Scientist: The surface this binder covers is a mostly hydrophobic stretch of beta strand with helices on either side. It belongs to the bifunctional folylpolyglutamate synthase/dihydrofolate synthase of Candidatus Methanofastidiosa.

The target sequence, possibly a single domain, is: MLLVGISSDKDLKGILKEFSKISKKIVLTTLPPRCANINTLEDIAKKYFEEIYSFEDPLEAYDFSMSNLYKDEILLLTGSIYVAGYILKGKGLFDS

The starting minibinder, 63 residues long, is: MIRIFKVESMEDFFELVKILRRKYPGKRLVAIIEMLDPDEIGYFEELARMLGENPKYSYEDVQ

Predicted complex (target, then binder):
């Protein structure tokens, strides 16, 4: 499962196109001010993905992803280190 | 379990995903995988240290 937020200065279309080779499903999020807004990501992702879930709050995106992750599936949290850090801190995941 | 990795390209990203699928079959894994700009490396290293990972990590260390 892909959980993706992308910095607005990156090649959003190129990155999302490459990620669509992994899965037809994506969970999108964002983190102001660095990351592209959710509407921009959705508009691009619609070209490449069949199933798109969008959350403006990375903590909600993480909760959704974990609730829908199969027991033998990998969650790929990628696109922005700032989104990753926000989730790790907000969910208290460092002590796991 | 949570693991954090830096990669240098999309090709390295895809190779790492293949390696993780082989190494952790049937495991619930959260894999944080990022291509980092130079100004992001310090933050990546901070997060890696907090997770108990090697902050100088490359994906080759998984193999």
């Amino acid at each position: 499962m892909l959980l993706v937020g992308i910095s607005s200065d990156k090649d959003l279309k190129g990155i999302l196109k490459e990620f669509s080779k992994i899965s037809k499903k994506i969970v999108l999020t964002t983190l102001p001010p660095r990351c592209a807004n959710i509407n921009t990501l959705e508009d691009i992702a619609k070209k490449y993905f069949e199933e798109i879930y969008s959350f403006e709050d990375p903590l909600e995106a993480y909760d959704f992803s974990m609730s829908n992750l199969y027991k033998d599936e990998i969650l790929l949290l990628t696109g922005s280190i700032y989104v990753a850090g926000y989730i790790l801190k907000g969910k208290g995941l460092f002590d796991s | 379990m949570i693991r954090i990795f830096k990669v240098e390209s999309m090709e390295d990203f895809f190779e790492l995903v293949k390696i993780l699928r082989r190494k952790y079959p049937g495991k619930r894994l959260v894999a944080i995988i990022e291509m980092l700009d130079p100004d992001e490396i310090g933050y990546f290293e901070e997060l890696a240290r907090m997770l108990g990972e090697n902050p100088k990590y490359s994906y080759e260390d998984v193999q």

How do they fit together?

Colleague: The binder's second strand pairs with the target's strand at L75 and L77. Its first helix lies against target F19 and I22, and its second against target I81, L88 and F94. All structures and binding outcomes here are computational estimates, not measurements.

Scientist: What does P25R do? The proline sits in a binder loop with no lasting target contact.

Colleague: It is predicted to strengthen binding, and this mutant becomes the running best. The arginine finds no steady partner either, so the contacts don't explain the gain.

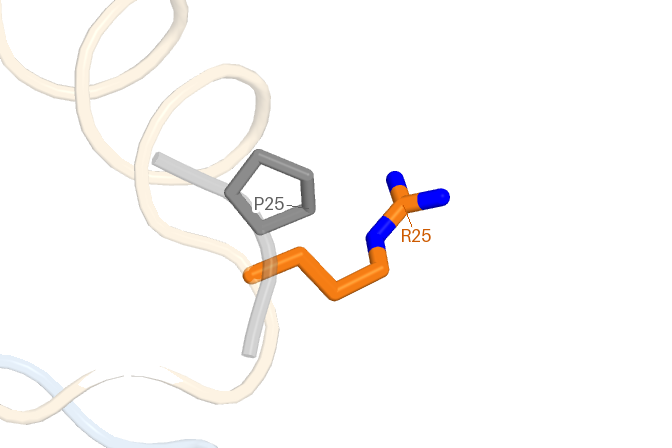
P25R, with the old side chain gray and the new one orange; target residues, blue in these close-ups, are too distant to appear here. Here and below, any dashes link polar atoms that lie close in one sampled model; only those that persist from model to model count as bonds in the text.

Scientist: In the second strand, E34 touches target T78, S80 and I81 and hydrogen-bonds to the backbone of G79 and S80. What about E34Y?

Colleague: Predicted affinity is far lower. Tyrosine adds packing against target G79 and A84 but loses the G79 hydrogen bond, and binder L36 leaves target I81. The ring may be too bulky for this corner.

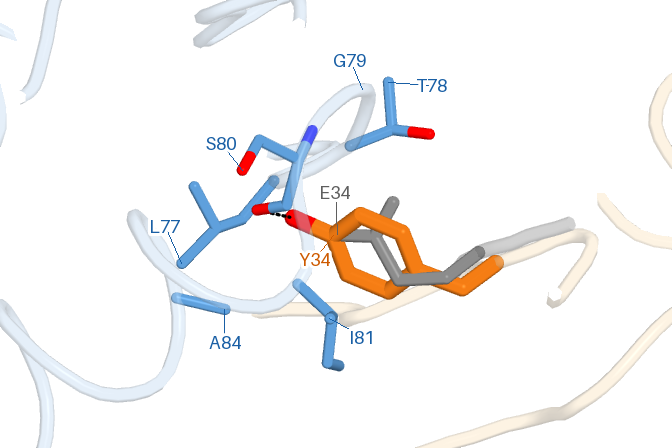
E34Y beside target T78, G79, S80, I81 and A84.

Scientist: And F13W, in the first helix, where phenylalanine rests against target F19, I22 and T78?

Colleague: That swap is predicted to be neutral and is not kept. Tryptophan also reaches target L2 and L76 and hydrogen-bonds to T78, so it seems to fit, but extra contacts need not bring a gain.

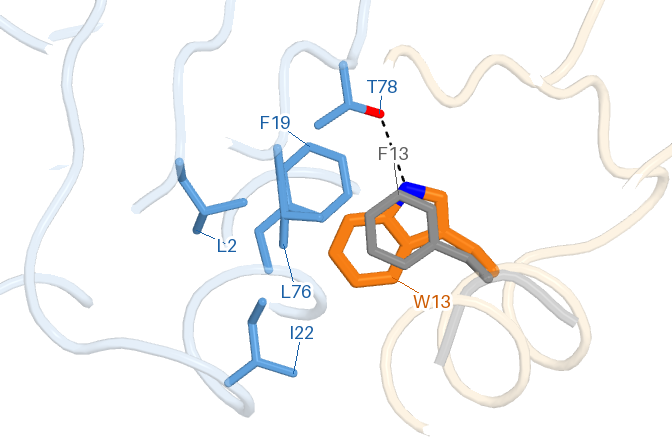
F13W among target L2, F19, I22, L76 and T78.

Scientist: L20, in the same helix, only grazes target I74. How does L20V fare?

Colleague: Predicted affinity is about the same, so leucine stays. Valine is just as marginal against target I74, which probably leaves little at stake.

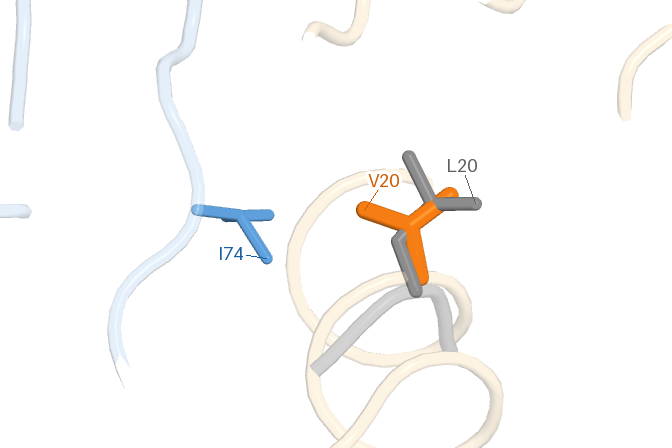
L20V near target I74.

Scientist: E40D shortens a second-helix side chain that lies against target I81 and Y82. What follows?

Colleague: Binding is predicted to be essentially unchanged, and E40 remains. Aspartate holds both contacts and adds a hydrogen bond to target Y82; either acid appears to serve.

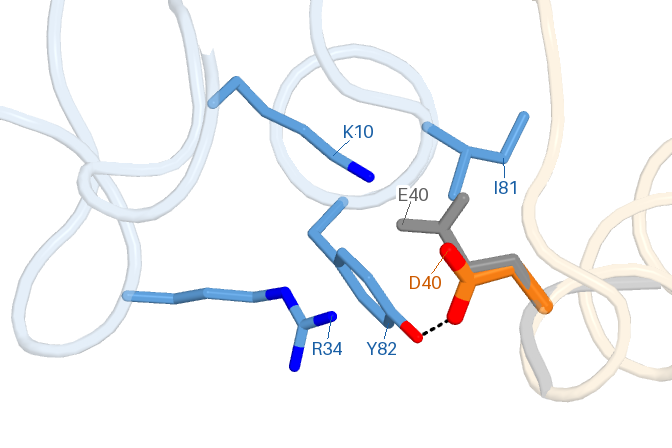
E40D with target K10, R34, I81 and Y82.

Scientist: Take I2L/E34L/M35G/E46Q. Binder I2 touches target L88 and L93, E34 bonds to the target's G79 and S80 loop, M35 has no steady partner, and E46 brushes target K89.

Colleague: This mutant is predicted to destabilize the complex greatly. Leucine at binder position 2 loses target L88, and L34 keeps only target I81, without the hydrogen bonds. Neither G35 nor Q46 holds a contact. Glycine may also loosen the binder's loop, but no single swap can be blamed.

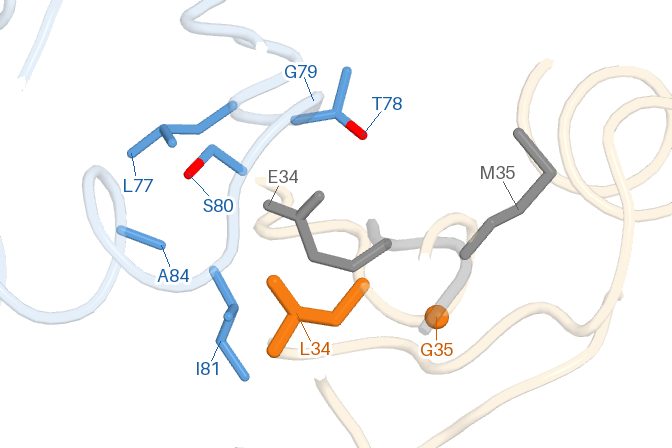
E34L and M35G beside target T78, G79, S80 and I81.

Scientist: What about F13W/F14L/E34L/M50G? F13 and E34 sit as before, F14 lies against target E18, K21 and I22, and M50 against target F94.

Colleague: Together they are predicted to be beneficial, and all four enter the running best. W13 adds target L2 and a hydrogen bond to T78, while L14 keeps only target K21 and L34 only target I81. G50 makes a backbone hydrogen bond with target D95, and binder V17 and R21 settle against target I22. The credit can't be divided, though E34L is evidently tolerable in this company.

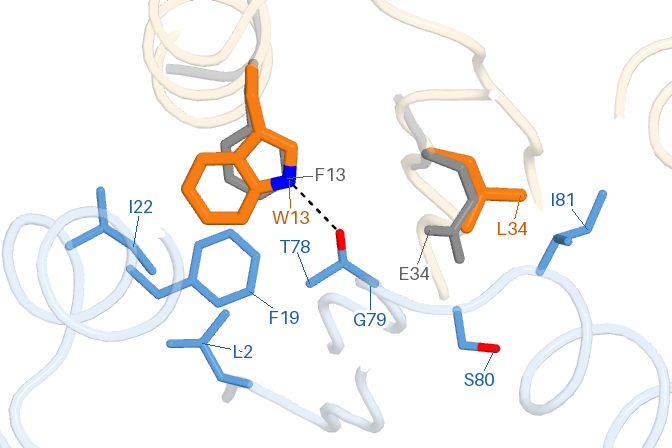
F13W and E34L with target L2, F19, I22, T78 and I81.

Scientist: Consider L29W/L34I/E40L/L47Y. L29 touches target I74 and pairs with L75. The other three all meet target I81, with E40 also on target Y82 and L47 on target G85, L88 and F94.

Colleague: It is predicted to be strongly deleterious. No reliable bound arrangement emerges, so there are no new contacts to read. Large aromatics replacing interface leucines might crowd the fit.

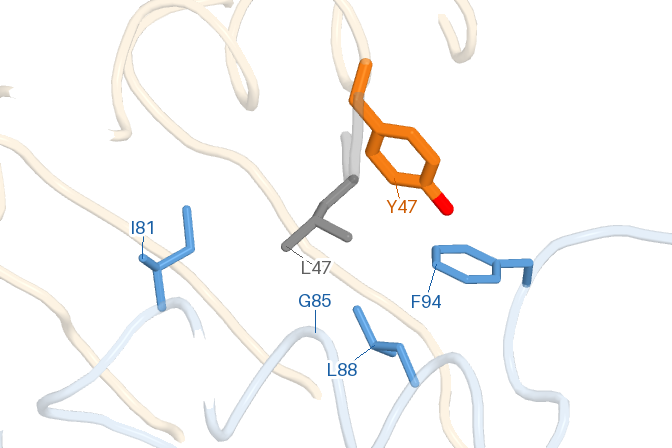
L47Y, laid onto the earlier design's pose, with target I81, G85, L88 and F94.

Scientist: D39, in the second helix, has no persistent target contact in the running best. Does D39E matter?

Colleague: It is predicted to be neutral and is left behind. Glutamate keeps the charge, and its extra reach finds no partner.

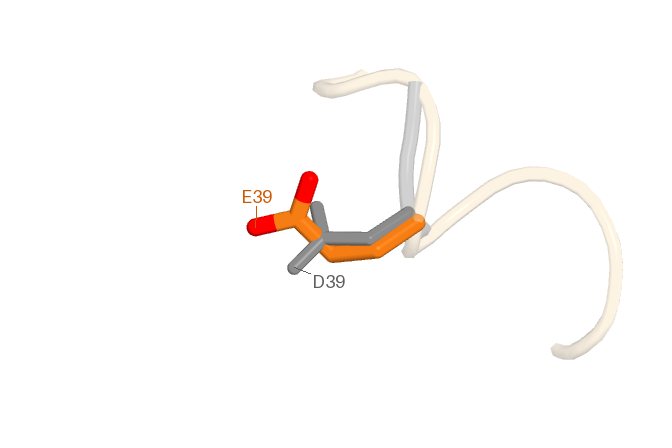
D39E, with no target residue near enough to draw.

Scientist: How about L20I/R21K/L34V/L47K? L20 skims target I74, while R21 touches target I22 and I74 and bonds to the I22 backbone. L34 meets target I81, and L47 spans target I81, G85, L88 and F94.

Colleague: Predicted affinity falls sharply. I20 rests on target I74 and V34 keeps target I81, but K21 loses the hydrogen bond and K47 has no steady contact. Putting a charge on that hydrophobic patch is a plausible cause, though it isn't isolated.

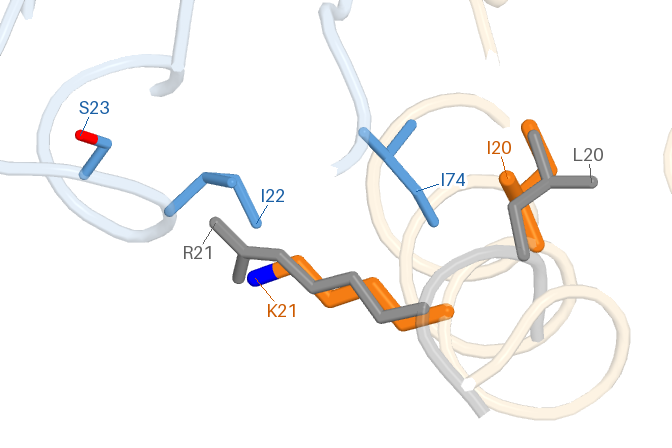
R21K and L20I near target I22, S23 and I74.

Scientist: And V30F/A31W/D37G/Y43L? V30 touches target M66 and L75, and A31 pairs with target L75 and L77. D37 forms a salt bridge with target K10, near the like-charged D9. Y43 touches target I81 and Y82 and hydrogen-bonds to K89.

Colleague: These swaps are predicted to weaken binding greatly. Strand pairing survives, with F30 reaching target Y62 and L77 in place of M66, and W31 reaching target I74. But the salt bridge and the bond to target K89 vanish, and the added bulk apparently doesn't compensate.

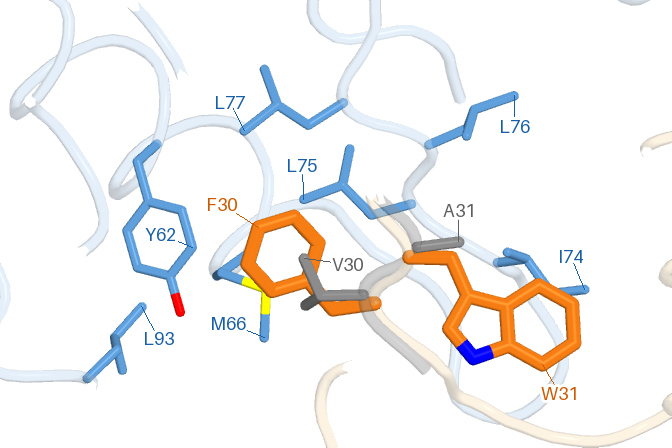
V30F and A31W with target Y62, M66, I74, L75 and L77.

Scientist: V17, in the first helix, nestles against target I22 and L76. What does V17M do?

Colleague: On its own it is predicted to destabilize the complex severely. Methionine touches the same residues, but binder R21 loses target I74 and binder G52 loses its bond to target D95. Perhaps the longer side chain shifts how the binder sits.

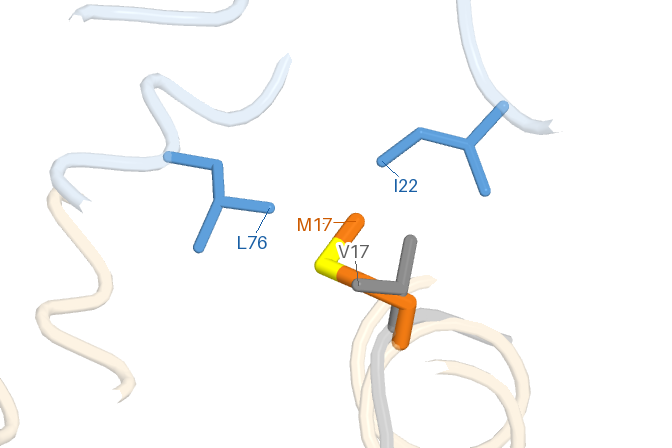
V17M beside target I22 and L76.

Scientist: I32V trims a second-strand residue that touches target L77 and L88. What is the effect?

Colleague: Predicted affinity hardly moves, and I32 stays. Valine loses target L88 but holds L77, suggesting that a smaller branched side chain suffices.

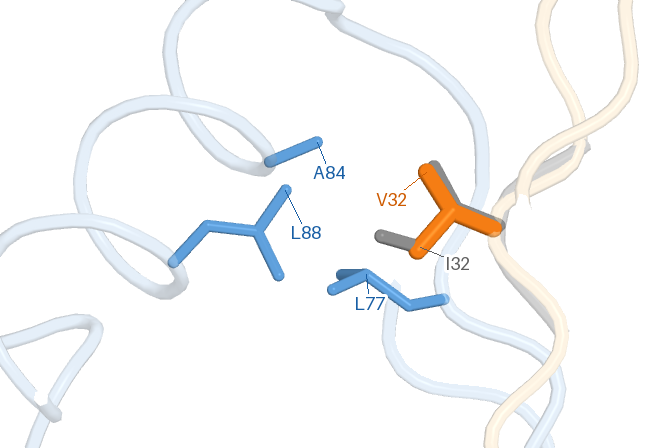
I32V with target L77, A84 and L88.

Scientist: Then W13F/L36P/G50R? W13 touches target L2, F19 and I22 and bonds to T78, L36 touches target I81, and G50 bonds to target D95.

Colleague: The combination is predicted to be neutral, so the running best stands. F13 gives up target L2 and the T78 bond, P36 loses contact, and R50 trades target D95 for F94. Small gains elsewhere, such as binder L34 reaching target A84, may offset the losses.

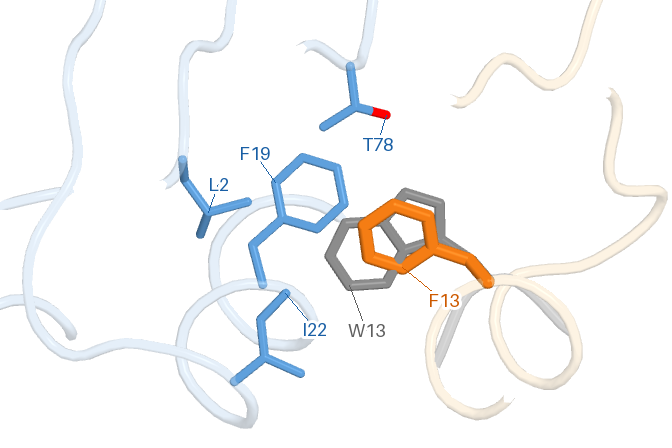
W13F among target L2, F19, I22 and T78.

Scientist: What of L29K/A31Q/I32V/D37P? L29 and A31 pair with the target strand, L29 also covers target I74, I32 meets target L77 and L88, and D37 bridges to target K10.

Colleague: Binding is predicted to be much weaker. The strand's backbone bonds persist, but side-chain packing on target I74 goes, as do the salt bridge and position 32's contact with target L88. Backbone pairing alone seems insufficient, and polar side chains probably suit this greasy strand poorly.

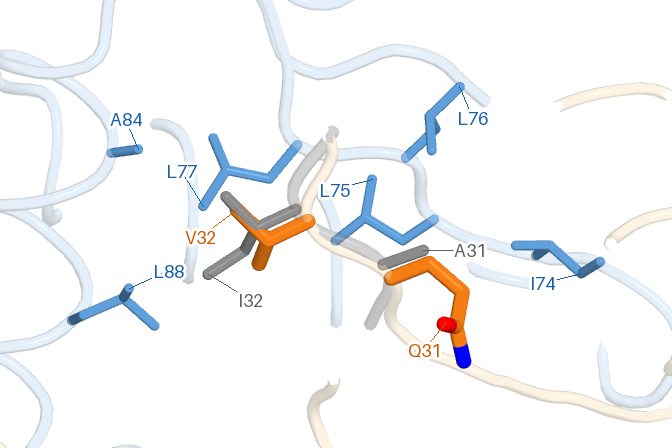
A31Q and I32V with target I74, L75, L76, L77 and L88.

Scientist: How does L29F/I32V/L36A/L51A fare? L29 and I32 sit as just described, L36 is on target I81, and L51 is on target L88 and F94.

Colleague: This mutant is predicted to be highly deleterious. F29 keeps its contacts and adds a backbone bond with target E73, and V32 and A36 keep their partners. A51, however, loses target L88 and scarcely reaches F94, making it a suspect, though the other swaps may contribute.

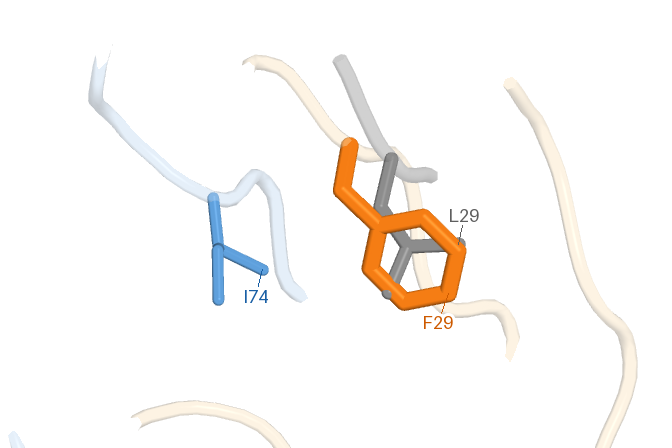
L29F beside target I74.

Scientist: And L14F/E46D/Y59W? L14 touches target K21, E46 brushes target K89, and Y59, in a loop, has no steady partner.

Colleague: Predicted affinity is higher, and all three join the running best. The restored F14 spans target E18, K21 and I22 again, while D46 and W59 make no lasting contact. The ring's broader coverage is a likely reason, but no mutant tests it alone.

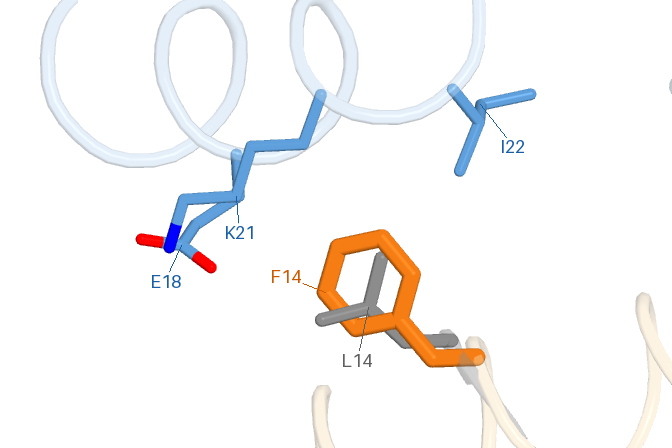
L14F against target E18, K21 and I22.

Scientist: L51N changes the second-helix leucine that lies on target L88 and F94. What happens?

Colleague: It is predicted to weaken binding greatly, so leucine stays. Asparagine keeps only target F94, binder L47 slips off target I81 and L88, and binder G50 loses its bond with target D95. In line with the L51A mutant, this position seems to need a sizeable hydrophobic side chain.

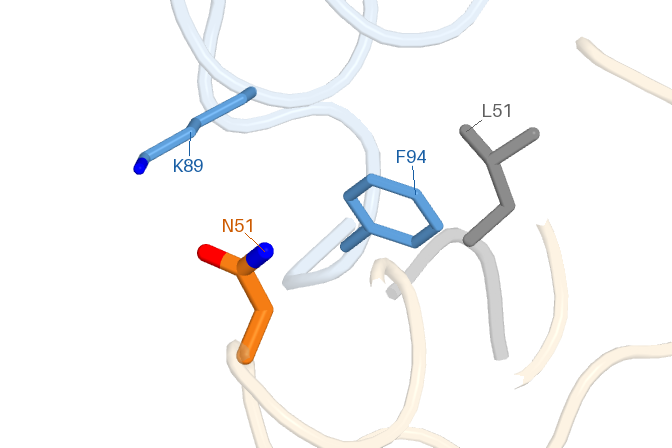
L51N, with the old binder laid onto the new pose, near target K89 and F94.

Scientist: Which design comes out best overall?

Colleague: The one carrying F13W/P25R/E34L/E46D/M50G/Y59W relative to the start. Its predicted affinity is far higher than the starting design's, and its interface is modelled with confidence.

Its sequence is: MIRIFKVESMEDWFELVKILRRKYRGKRLVAIILMLDPDEIGYFEDLARGLGENPKYSWEDVQ

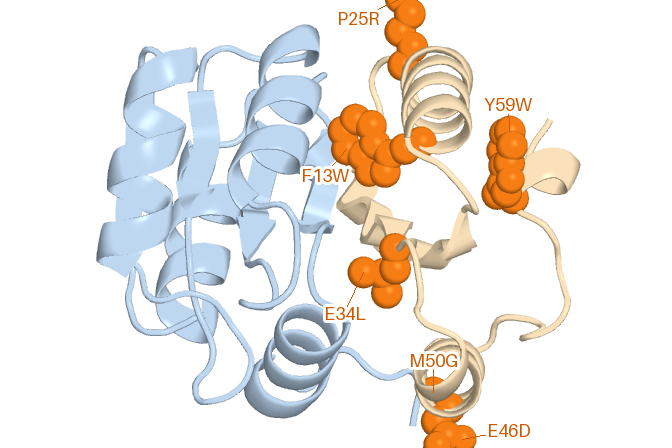
The final complex, with the target pale blue, the binder pale orange and the side chains that differ from the start as orange spheres.

Scientist: So what does this target want from a binder?

Colleague: The predictions favor a paired strand with hydrophobic packing on both sides. Binder L29, A31 and I33 supply backbone bonds to target L75 and L77, with compact nonpolar side chains at binder positions 30 and 32. In the first helix, they favor either phenylalanine or tryptophan at 13, probably phenylalanine at 14, and the small valine at 17. In the second, leucines at 47 and 51 cover target L88 and F94. Around the rim, the best design keeps binder D37 paired with target K10, binder R21 bonded to target I22, and binder G50 and G52 bonded to target D95.

They disfavor methionine at binder position 17, tyrosine at 34 and asparagine at 51. Less certainly, since those swaps come in groups, they argue against lysine at 47, polar or bulky residues at 29 and 31, and losing the D37 salt bridge. A side chain that fits the available space appears to matter more than one that adds contacts.